Side-chain changes in a nanobody against a HicA family toxin

The target was a type II toxin-antitoxin system HicA family toxin from Euryarchaeota.

Target sequence: MNRRETYEHLKHNPKNVRFKDLCRAAETFGFRRKGGKGSHTVYVRDGIPDILNFQNVKEKAKPYQVRQLLKIIEHYTLLVDEDAT

Starting nanobody, numbered sequentially along the chain: QVQLVESGGGLVQPGGSLRLSCVASGFTISGNDNLAVGWFRQAPGKEREGLSLIADLGGGYTSYSDSVKGRFTISRDNAKNTVYLQMNSLKPEDTAVYYCVARFWDDDELYDYWGQGTQVTVSS

Predicted complex (target, then binder):
Amino acid sequence: MNRRETYEHLKHNPKNVRFKDLCRAAETFGFRRKGGKGSHTVYVRDGIPDILNFQNVKEKAKPYQVRQLLKIIEHYTLLVDEDAT
Amino acid sequence: QVQLVESGGGLVQPGGSLRLSCVASGFTISGNDNLAVGWFRQAPGKEREGLSLIADLGGGYTSYSDSVKGRFTISRDNAKNTVYLQMNSLKPEDTAVYYCVARFWDDDELYDYWGQGTQVTVSS
Repeated sequence: MNRRETYEHLKHNPKNVRFKDLCRAAETFGFRRKGGKGSHTVYVRDGIPDILNFQNVKEKAKPYQVRQLLKIIEHYTLLVDEDAT
Repeated sequence: QVQLVESGGGLVQPGGSLRLSCVASGFTISGNDNLAVGWFRQAPGKEREGLSLIADLGGGYTSYSDSVKGRFTISRDNAKNTVYLQMNSLKPEDTAVYYCVARFWDDDELYDYWGQGTQVTVSS
């Protein structure tokens, strides 16, 4: 799934996103796992001075954490260059 | 109470250097995996721009925006509870108010605390 498809999937229904799909979305947008303990997983990306902290709640992602990723994608214009392929 | 106080701004010639300081009180800048401290700037008529951040994250982590990578270096002194931004090779485009920002998160929310800002002016 490319970046635009991923973005549109998350944006369609941020209240019903699986935790693993949110993590995979972060990786699709160039974030890498930097750590995490218990139910939390932390993602970072060089060139983006921001941190994503995702929580697994019974296989679901918290909606505000989905919205955090969406805001970063929009703010840093991560869709502009990479969807050409 | 959480407070961040920036200092070290001023007027500098192009090509020059400045070191900004951010003294934190009400919390400890290290030893907390749910905390990041960073620097933002805002030039007149422009949106705030994230520049750099520093965090523990179980082993230490720093990040830079592409606009400042190679010219700016974030660091901290845990004994002084202070975060620094060393700015080298300054350009007129770096003219802005620079803010120190602490970001905390827990299970439910993400909290940002902002300093008052310090002016940096790069001009001949």

All structures were computed models, and the binding outcomes drawn from them were predictions rather than measurements.

1. The first variant combined N34Q in CDR1 with W105E in CDR3. Binder N34 had only grazed target N53, while W105 had rested against target I51 and N53. The pair was predicted to boost binding greatly, and this variant became the parent. E105 packed against target N53 and hydrogen-bonded to it, whereas Q34 made no lasting contact. The backbones of binder G58 and G60 also gained hydrogen bonds to target K34, although binder L53 lost its packing. A polar partner may have suited target N53 better than an indole, but this comparison did not separate the two mutations.

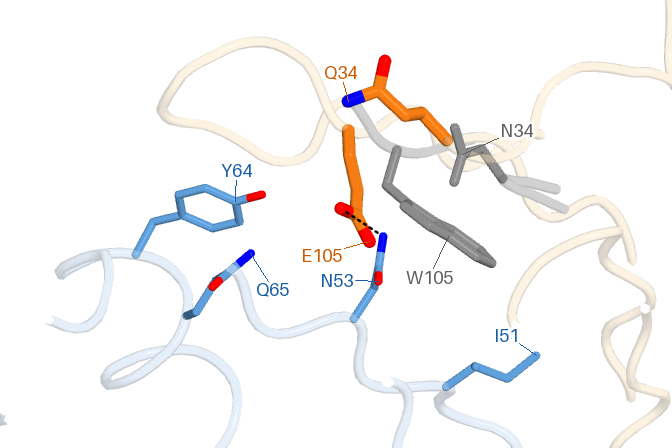
W105E and N34Q with target I51, N53, Y64 and Q65, showing old side chains in gray, new ones in orange and target residues in blue. Here and below, any dashes link polar atoms that lie close in one sampled model; the discussion ignores those that don't recur across predictions.

2. R103Y replaced a CDR3 arginine that had formed a salt bridge with target D50. The variant was a far poorer predicted binder and could not be placed reliably on the target. Tyrosine carries no positive charge, so the mutation probably removed an important electrostatic anchor.

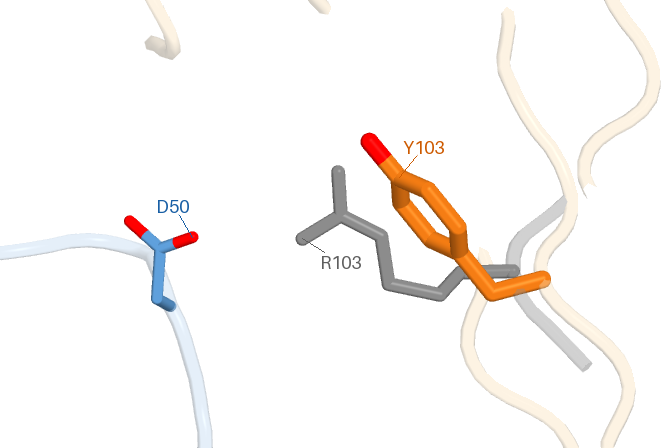
R103Y near target D50, with the variant overlaid on the parent's pose.

3. E109A shortened a CDR3 residue that had only brushed target Y64. The mutation was predicted to be beneficial and was carried forward. A109 remained marginal to the interface, but binder E105 gained hydrogen bonds to target Y64 and Q65. The benefit may therefore have been indirect, with one less charge letting a very acidic loop settle more favorably.

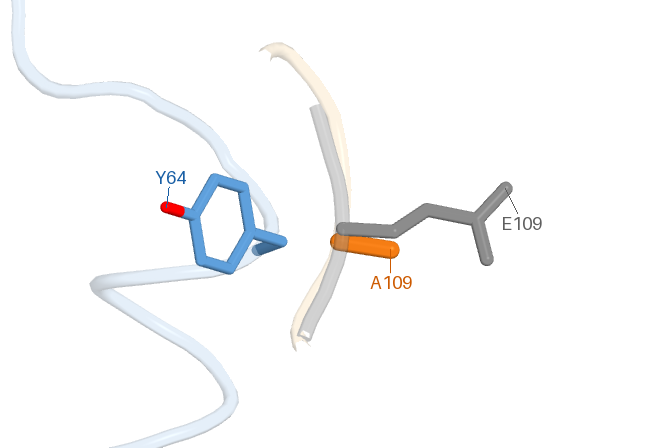
E109A beside target Y64.

4. G58W in CDR2 was paired with R103Y. The glycine backbone had hydrogen-bonded to target K34, and the arginine had bridged to target D50. Together they were predicted to diminish binding sharply, and no dependable pose emerged. Because R103Y had done the same alone, the variant said little about tryptophan at position 58.

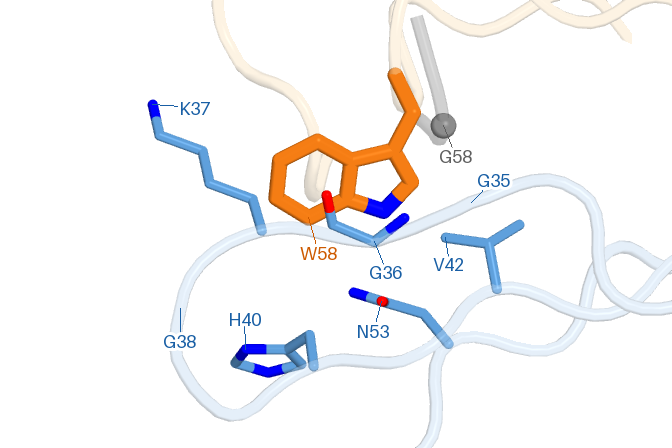
G58W overlaid on the parent's pose, with target G35 to G38, H40, V42 and N53.

5. D106V and A109V put two valines into CDR3, where D106 had lightly touched target K62 and Y64, and A109 only the latter. The combination was predicted to be strongly deleterious. The binding pose became uncertain, leaving no contacts to interpret. Valine's branched side chain may have restricted the loop's shape, though neither mutation could be singled out.

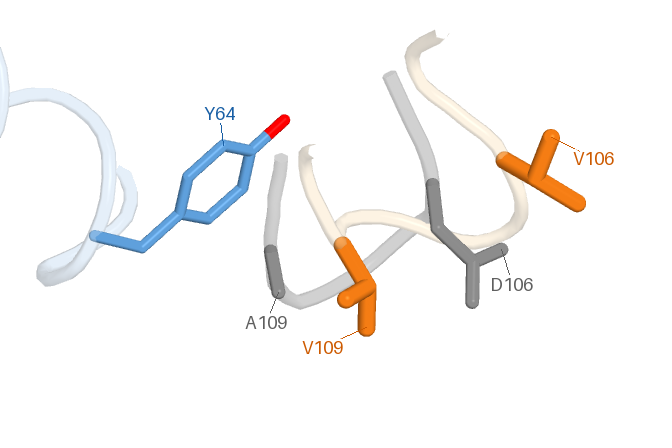
D106V and A109V with target Y64.

6. D107Y changed a CDR3 residue whose backbone had hydrogen-bonded to target K62. The result was a much poorer predicted binder. That bond survived, and the loss of another between binder G60 and target K34 hardly explained so large a drop. Possibly the aspartate's charge had been useful near the lysine, or the loop accommodated a ring poorly.

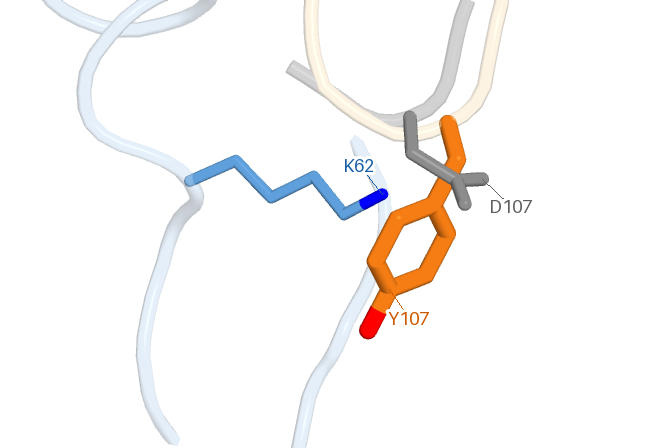
D107Y next to target K62.

7. E105S and D108L removed two carboxylates from CDR3. E105 had hydrogen-bonded to target N53, Y64 and Q65, while D108 had merely skimmed target Y64. These mutations were predicted to diminish binding greatly. Both new residues made only glancing contacts, and CDR2 lost its backbone bonds to target K34. Serine was probably too short to reach the glutamate's partners, although D108L may also have contributed.

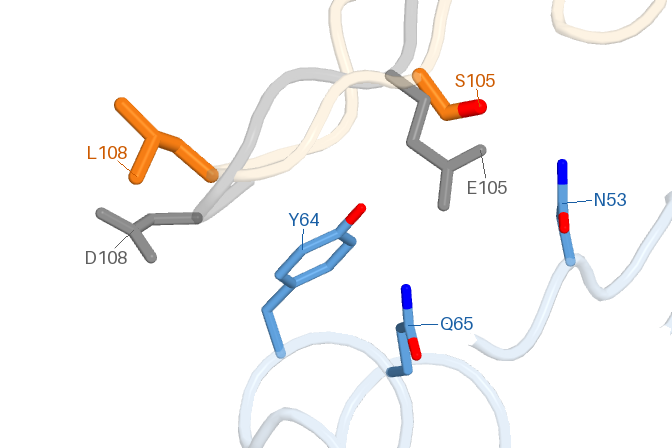
E105S and D108L with target N53, Y64 and Q65.

8. E105Q exchanged the same glutamate, with its bonds to target N53, Y64 and Q65, for a neutral amide of similar size. The exchange was predicted to be deleterious. Q105 bonded to target Y64 and the backbone of target N53 but not to target Q65, and binder D33 lost its salt bridge with target K37. Matching the length was apparently insufficient, which suggested a preference for the carboxylate's charge or its two acceptor oxygens.

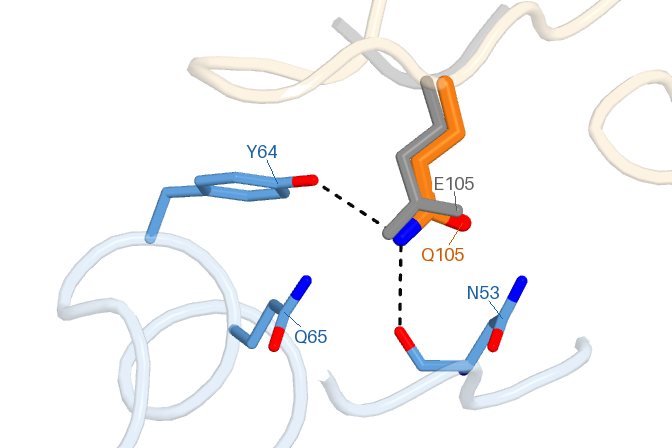
E105Q among target N53, Y64 and Q65.

9. L57Y and L110Y replaced two leucines, the first packed against target I51 and N53 and the second against target Y64 and Q68. The pair was predicted to be neutral, and the parent was retained. Y57 additionally reached target V42, and Y110 kept the leucine's partners on the helix. Binder G58 and G60 lost their bonds to target K34, perhaps offsetting the added packing.

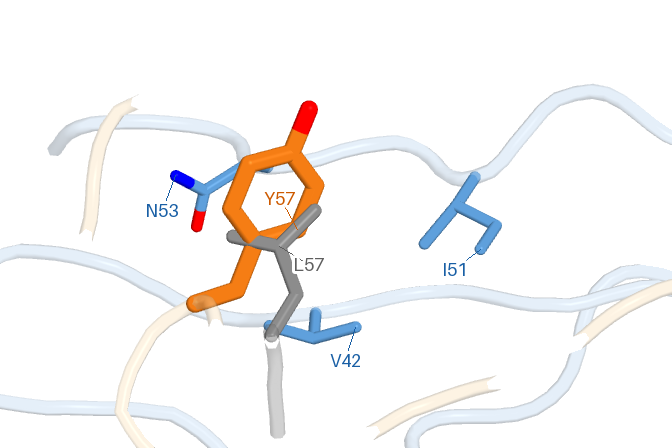
L57Y with target V42, I51 and N53.

10. L53N in CDR2 came with A109L in CDR3. Binder L53 had loosely contacted target P49, D50 and I51, and A109 had grazed target Y64. Predicted binding was essentially unchanged, and neither mutation was kept. In a shifted pose, the new asparagine bonded to the backbone of target P49 and lay against target I51, while L109 had no stable partner. These gains may have been balanced by lost bonds to target K34 and K37.

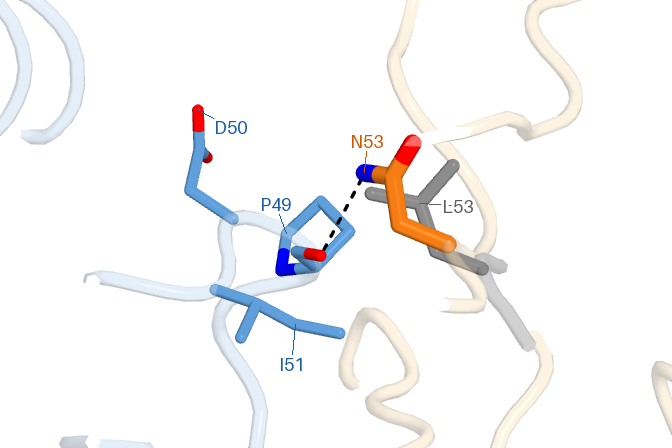
L53N beside target P49, D50 and I51.

11. R103Y was next combined with L110W, altering the partner of target D50 and the leucine that had lain against target Y64 and Q68. This was a far poorer predicted binder, with no trustworthy pose. Loss of the salt bridge was a sufficient likely cause, so the tryptophan's own effect remained unknown.

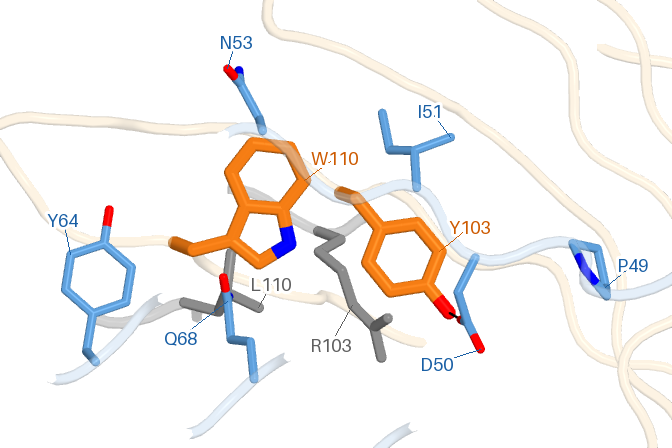
L110W and R103Y with target P49, D50, I51, N53, Y64 and Q68.

12. G58R and L110F enlarged two binder residues. G58 had bonded through its backbone to target K34, and L110 had leaned on target Y64 and Q68. The predicted effect was severely deleterious, and the complex could not be modeled with confidence. An arginine near target K34 and K37 might have been crowded or repelled, but a cost from the phenylalanine could not be excluded.

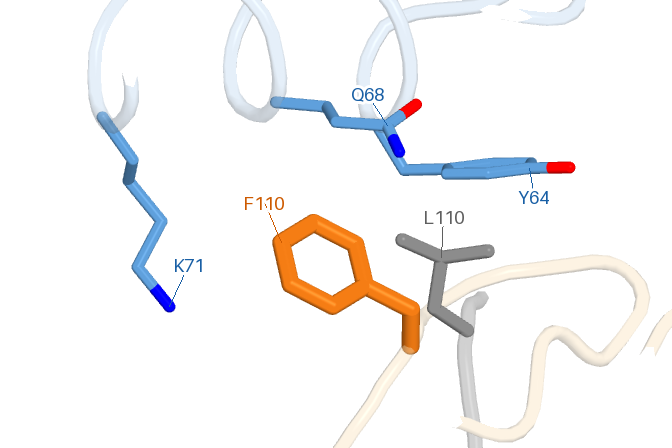
L110F with target Y64, Q68 and K71.

13. L53D placed an acid where the binder's leucine had lightly met target P49, D50 and I51. It was predicted to diminish binding markedly, leaving no credible pose. The similarly sized asparagine had been tolerated alongside A109L, so charge was the likely problem: a carboxylate here would face target D50 and be costly to bury.

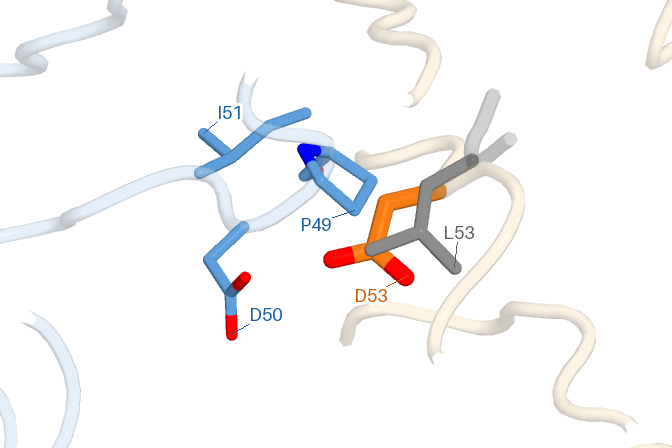
L53D near target P49, D50 and I51.

14. E105M substituted a flexible, nonpolar side chain for the glutamate bonded to target N53, Y64 and Q65. A much poorer predicted binder resulted. Methionine made only faint contact with target I51, N53 and Y64. Binder L53 regained its packing, but CDR2 lost its backbone bonds to target K34. Together with the milder loss from glutamine, this suggested that position 105 needed hydrogen bonding as well as reach.

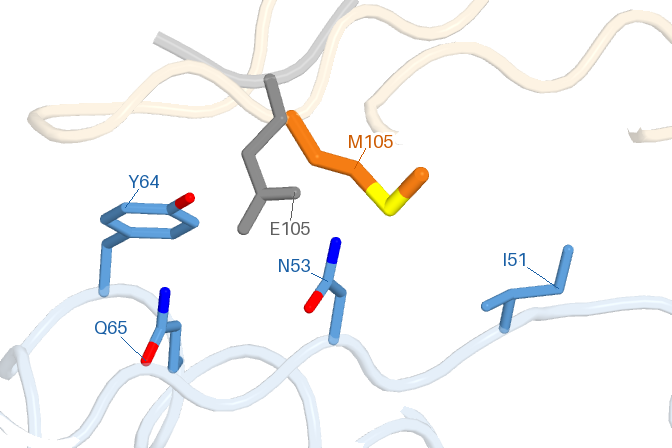
E105M with target I51, N53, Y64 and Q65.

15. L57F was combined with D106G. L57 had packed against target I51 and N53, whereas D106 had scarcely engaged target K62 and Y64. The mutations were predicted to boost binding, and both entered the parent. F57 covered target V42 as well as I51 and N53, and the G106 backbone hydrogen-bonded to target Y64. Binder D33 gained a backbone bond to target N53, while binder G58 and G60 lost theirs to target K34. The ring may have filled the strand surface better and the glycine may have let CDR3 approach the helix, but their contributions were not separated.

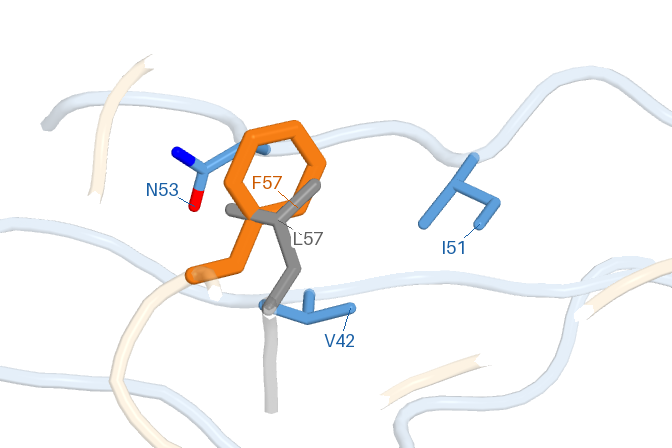
L57F with target V42, I51 and N53.

16. R103D and D107Y changed the arginine paired with target D50 and the aspartate whose backbone had bonded to target K62. The combination was predicted to be highly deleterious and gave no reliable pose. An acid at position 103 would be expected to repel target D50, and D107Y had already been costly alone, so both plausibly contributed.

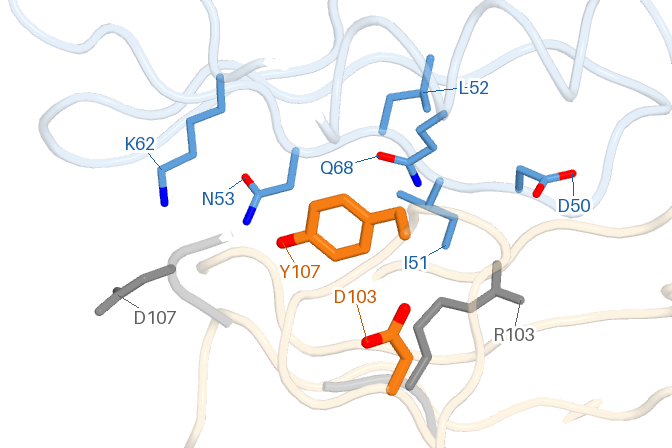
D107Y and R103D overlaid on the parent's pose, with target D50 to N53, K62 and Q68.

17. Y61I in CDR2 accompanied L110Y. Binder Y61 had spanned target K34, V42 and I51, and L110 had rested on target Y64 and Q68. The variant was a poorer predicted binder. I61 retained target V42 and I51 but lost K34, while Y110 kept the leucine's contacts. The backbone bond to target K62 moved from binder D107 to G106. Since L110Y had appeared in a neutral pair, losing the ring at position 61 was the likelier cause, though it was not tested alone.

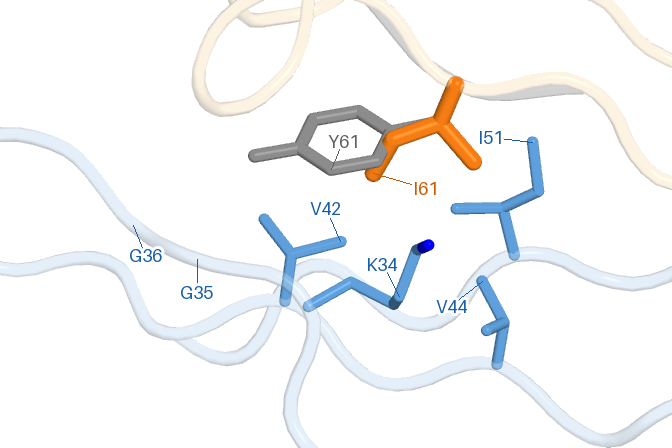
Y61I with target K34, G35, G36, V42, V44 and I51.

18. Q34N restored the starting residue in CDR1, where glutamine had just brushed target H40. The reversion was predicted to be neutral, and the parent kept Q34. The asparagine had no persistent contact. This indifference suggested that W105E had supplied most of the first variant's gain, although the surrounding sequence had since changed.

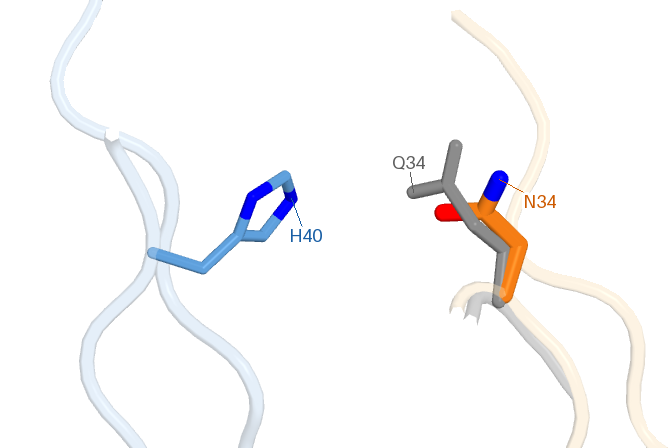
Q34N near target H40.

19. G58D added a carboxylate to a CDR2 position that, in this parent, had only grazed target K37. The mutation was predicted to diminish binding. D58 formed a salt bridge with target K34, and nearby packing rearranged: binder F57 traded target N53 for K34, binder Y61 traded target V42 for V44, and binder L53 lost target I51. The new charge pair apparently did not repay that disturbance.

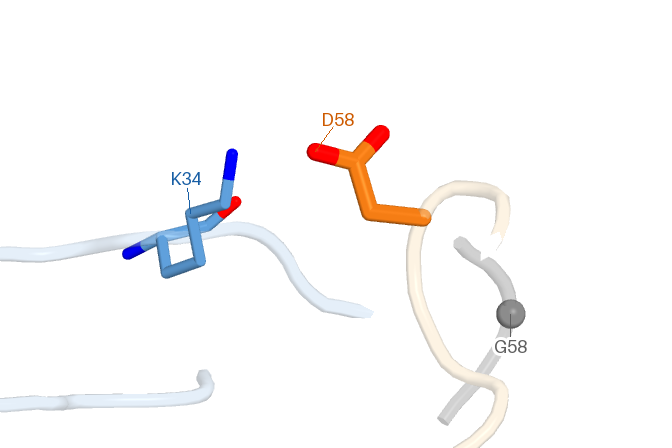
G58D with target K34, the parent overlaid on the variant's pose.

The best design overall was variant 15, a far better predicted binder than the starting nanobody, with a confidently modeled interface. It carried N34Q, L57F, W105E, D106G and E109A.

Final sequence: QVQLVESGGGLVQPGGSLRLSCVASGFTISGNDQLAVGWFRQAPGKEREGLSLIADFGGGYTSYSDSVKGRFTISRDNAKNTVYLQMNSLKPEDTAVYYCVARFEGDDALYDYWGQGTQVTVSS

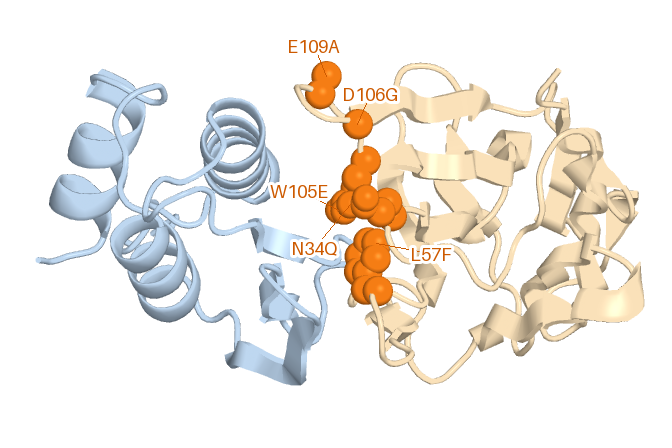
The whole final complex, with the target in pale blue, the binder in pale orange and side chains that differ from the start as orange spheres.

Against this target, the predictions favored two charged residues in CDR3: arginine at position 103 to pair with target D50, and glutamate at 105 to hydrogen-bond with target N53. They also favored aspartate at 107 near target K62, alanine over glutamate at 109, and glycine at 106 when introduced together with F57. Leucine at 110 sufficed against target Y64 and Q68, and no variant with a ring there improved predicted binding.

In CDR2, the models favored hydrophobic and aromatic packing, with binder L53, F57 and Y61 gathered around target I51 and both rings reaching target V42. Binder D33 paired with target K37, while framework residues 63 to 66 and K69 met the target's D46 to I51 loop, though these binder positions were never varied. The predictions argued against replacing binder R103 or E105, putting an acid at 53 or 58, placing tyrosine at 107, or introducing valines at both 106 and 109. Even an added salt bridge was disfavored when it came at the expense of existing packing.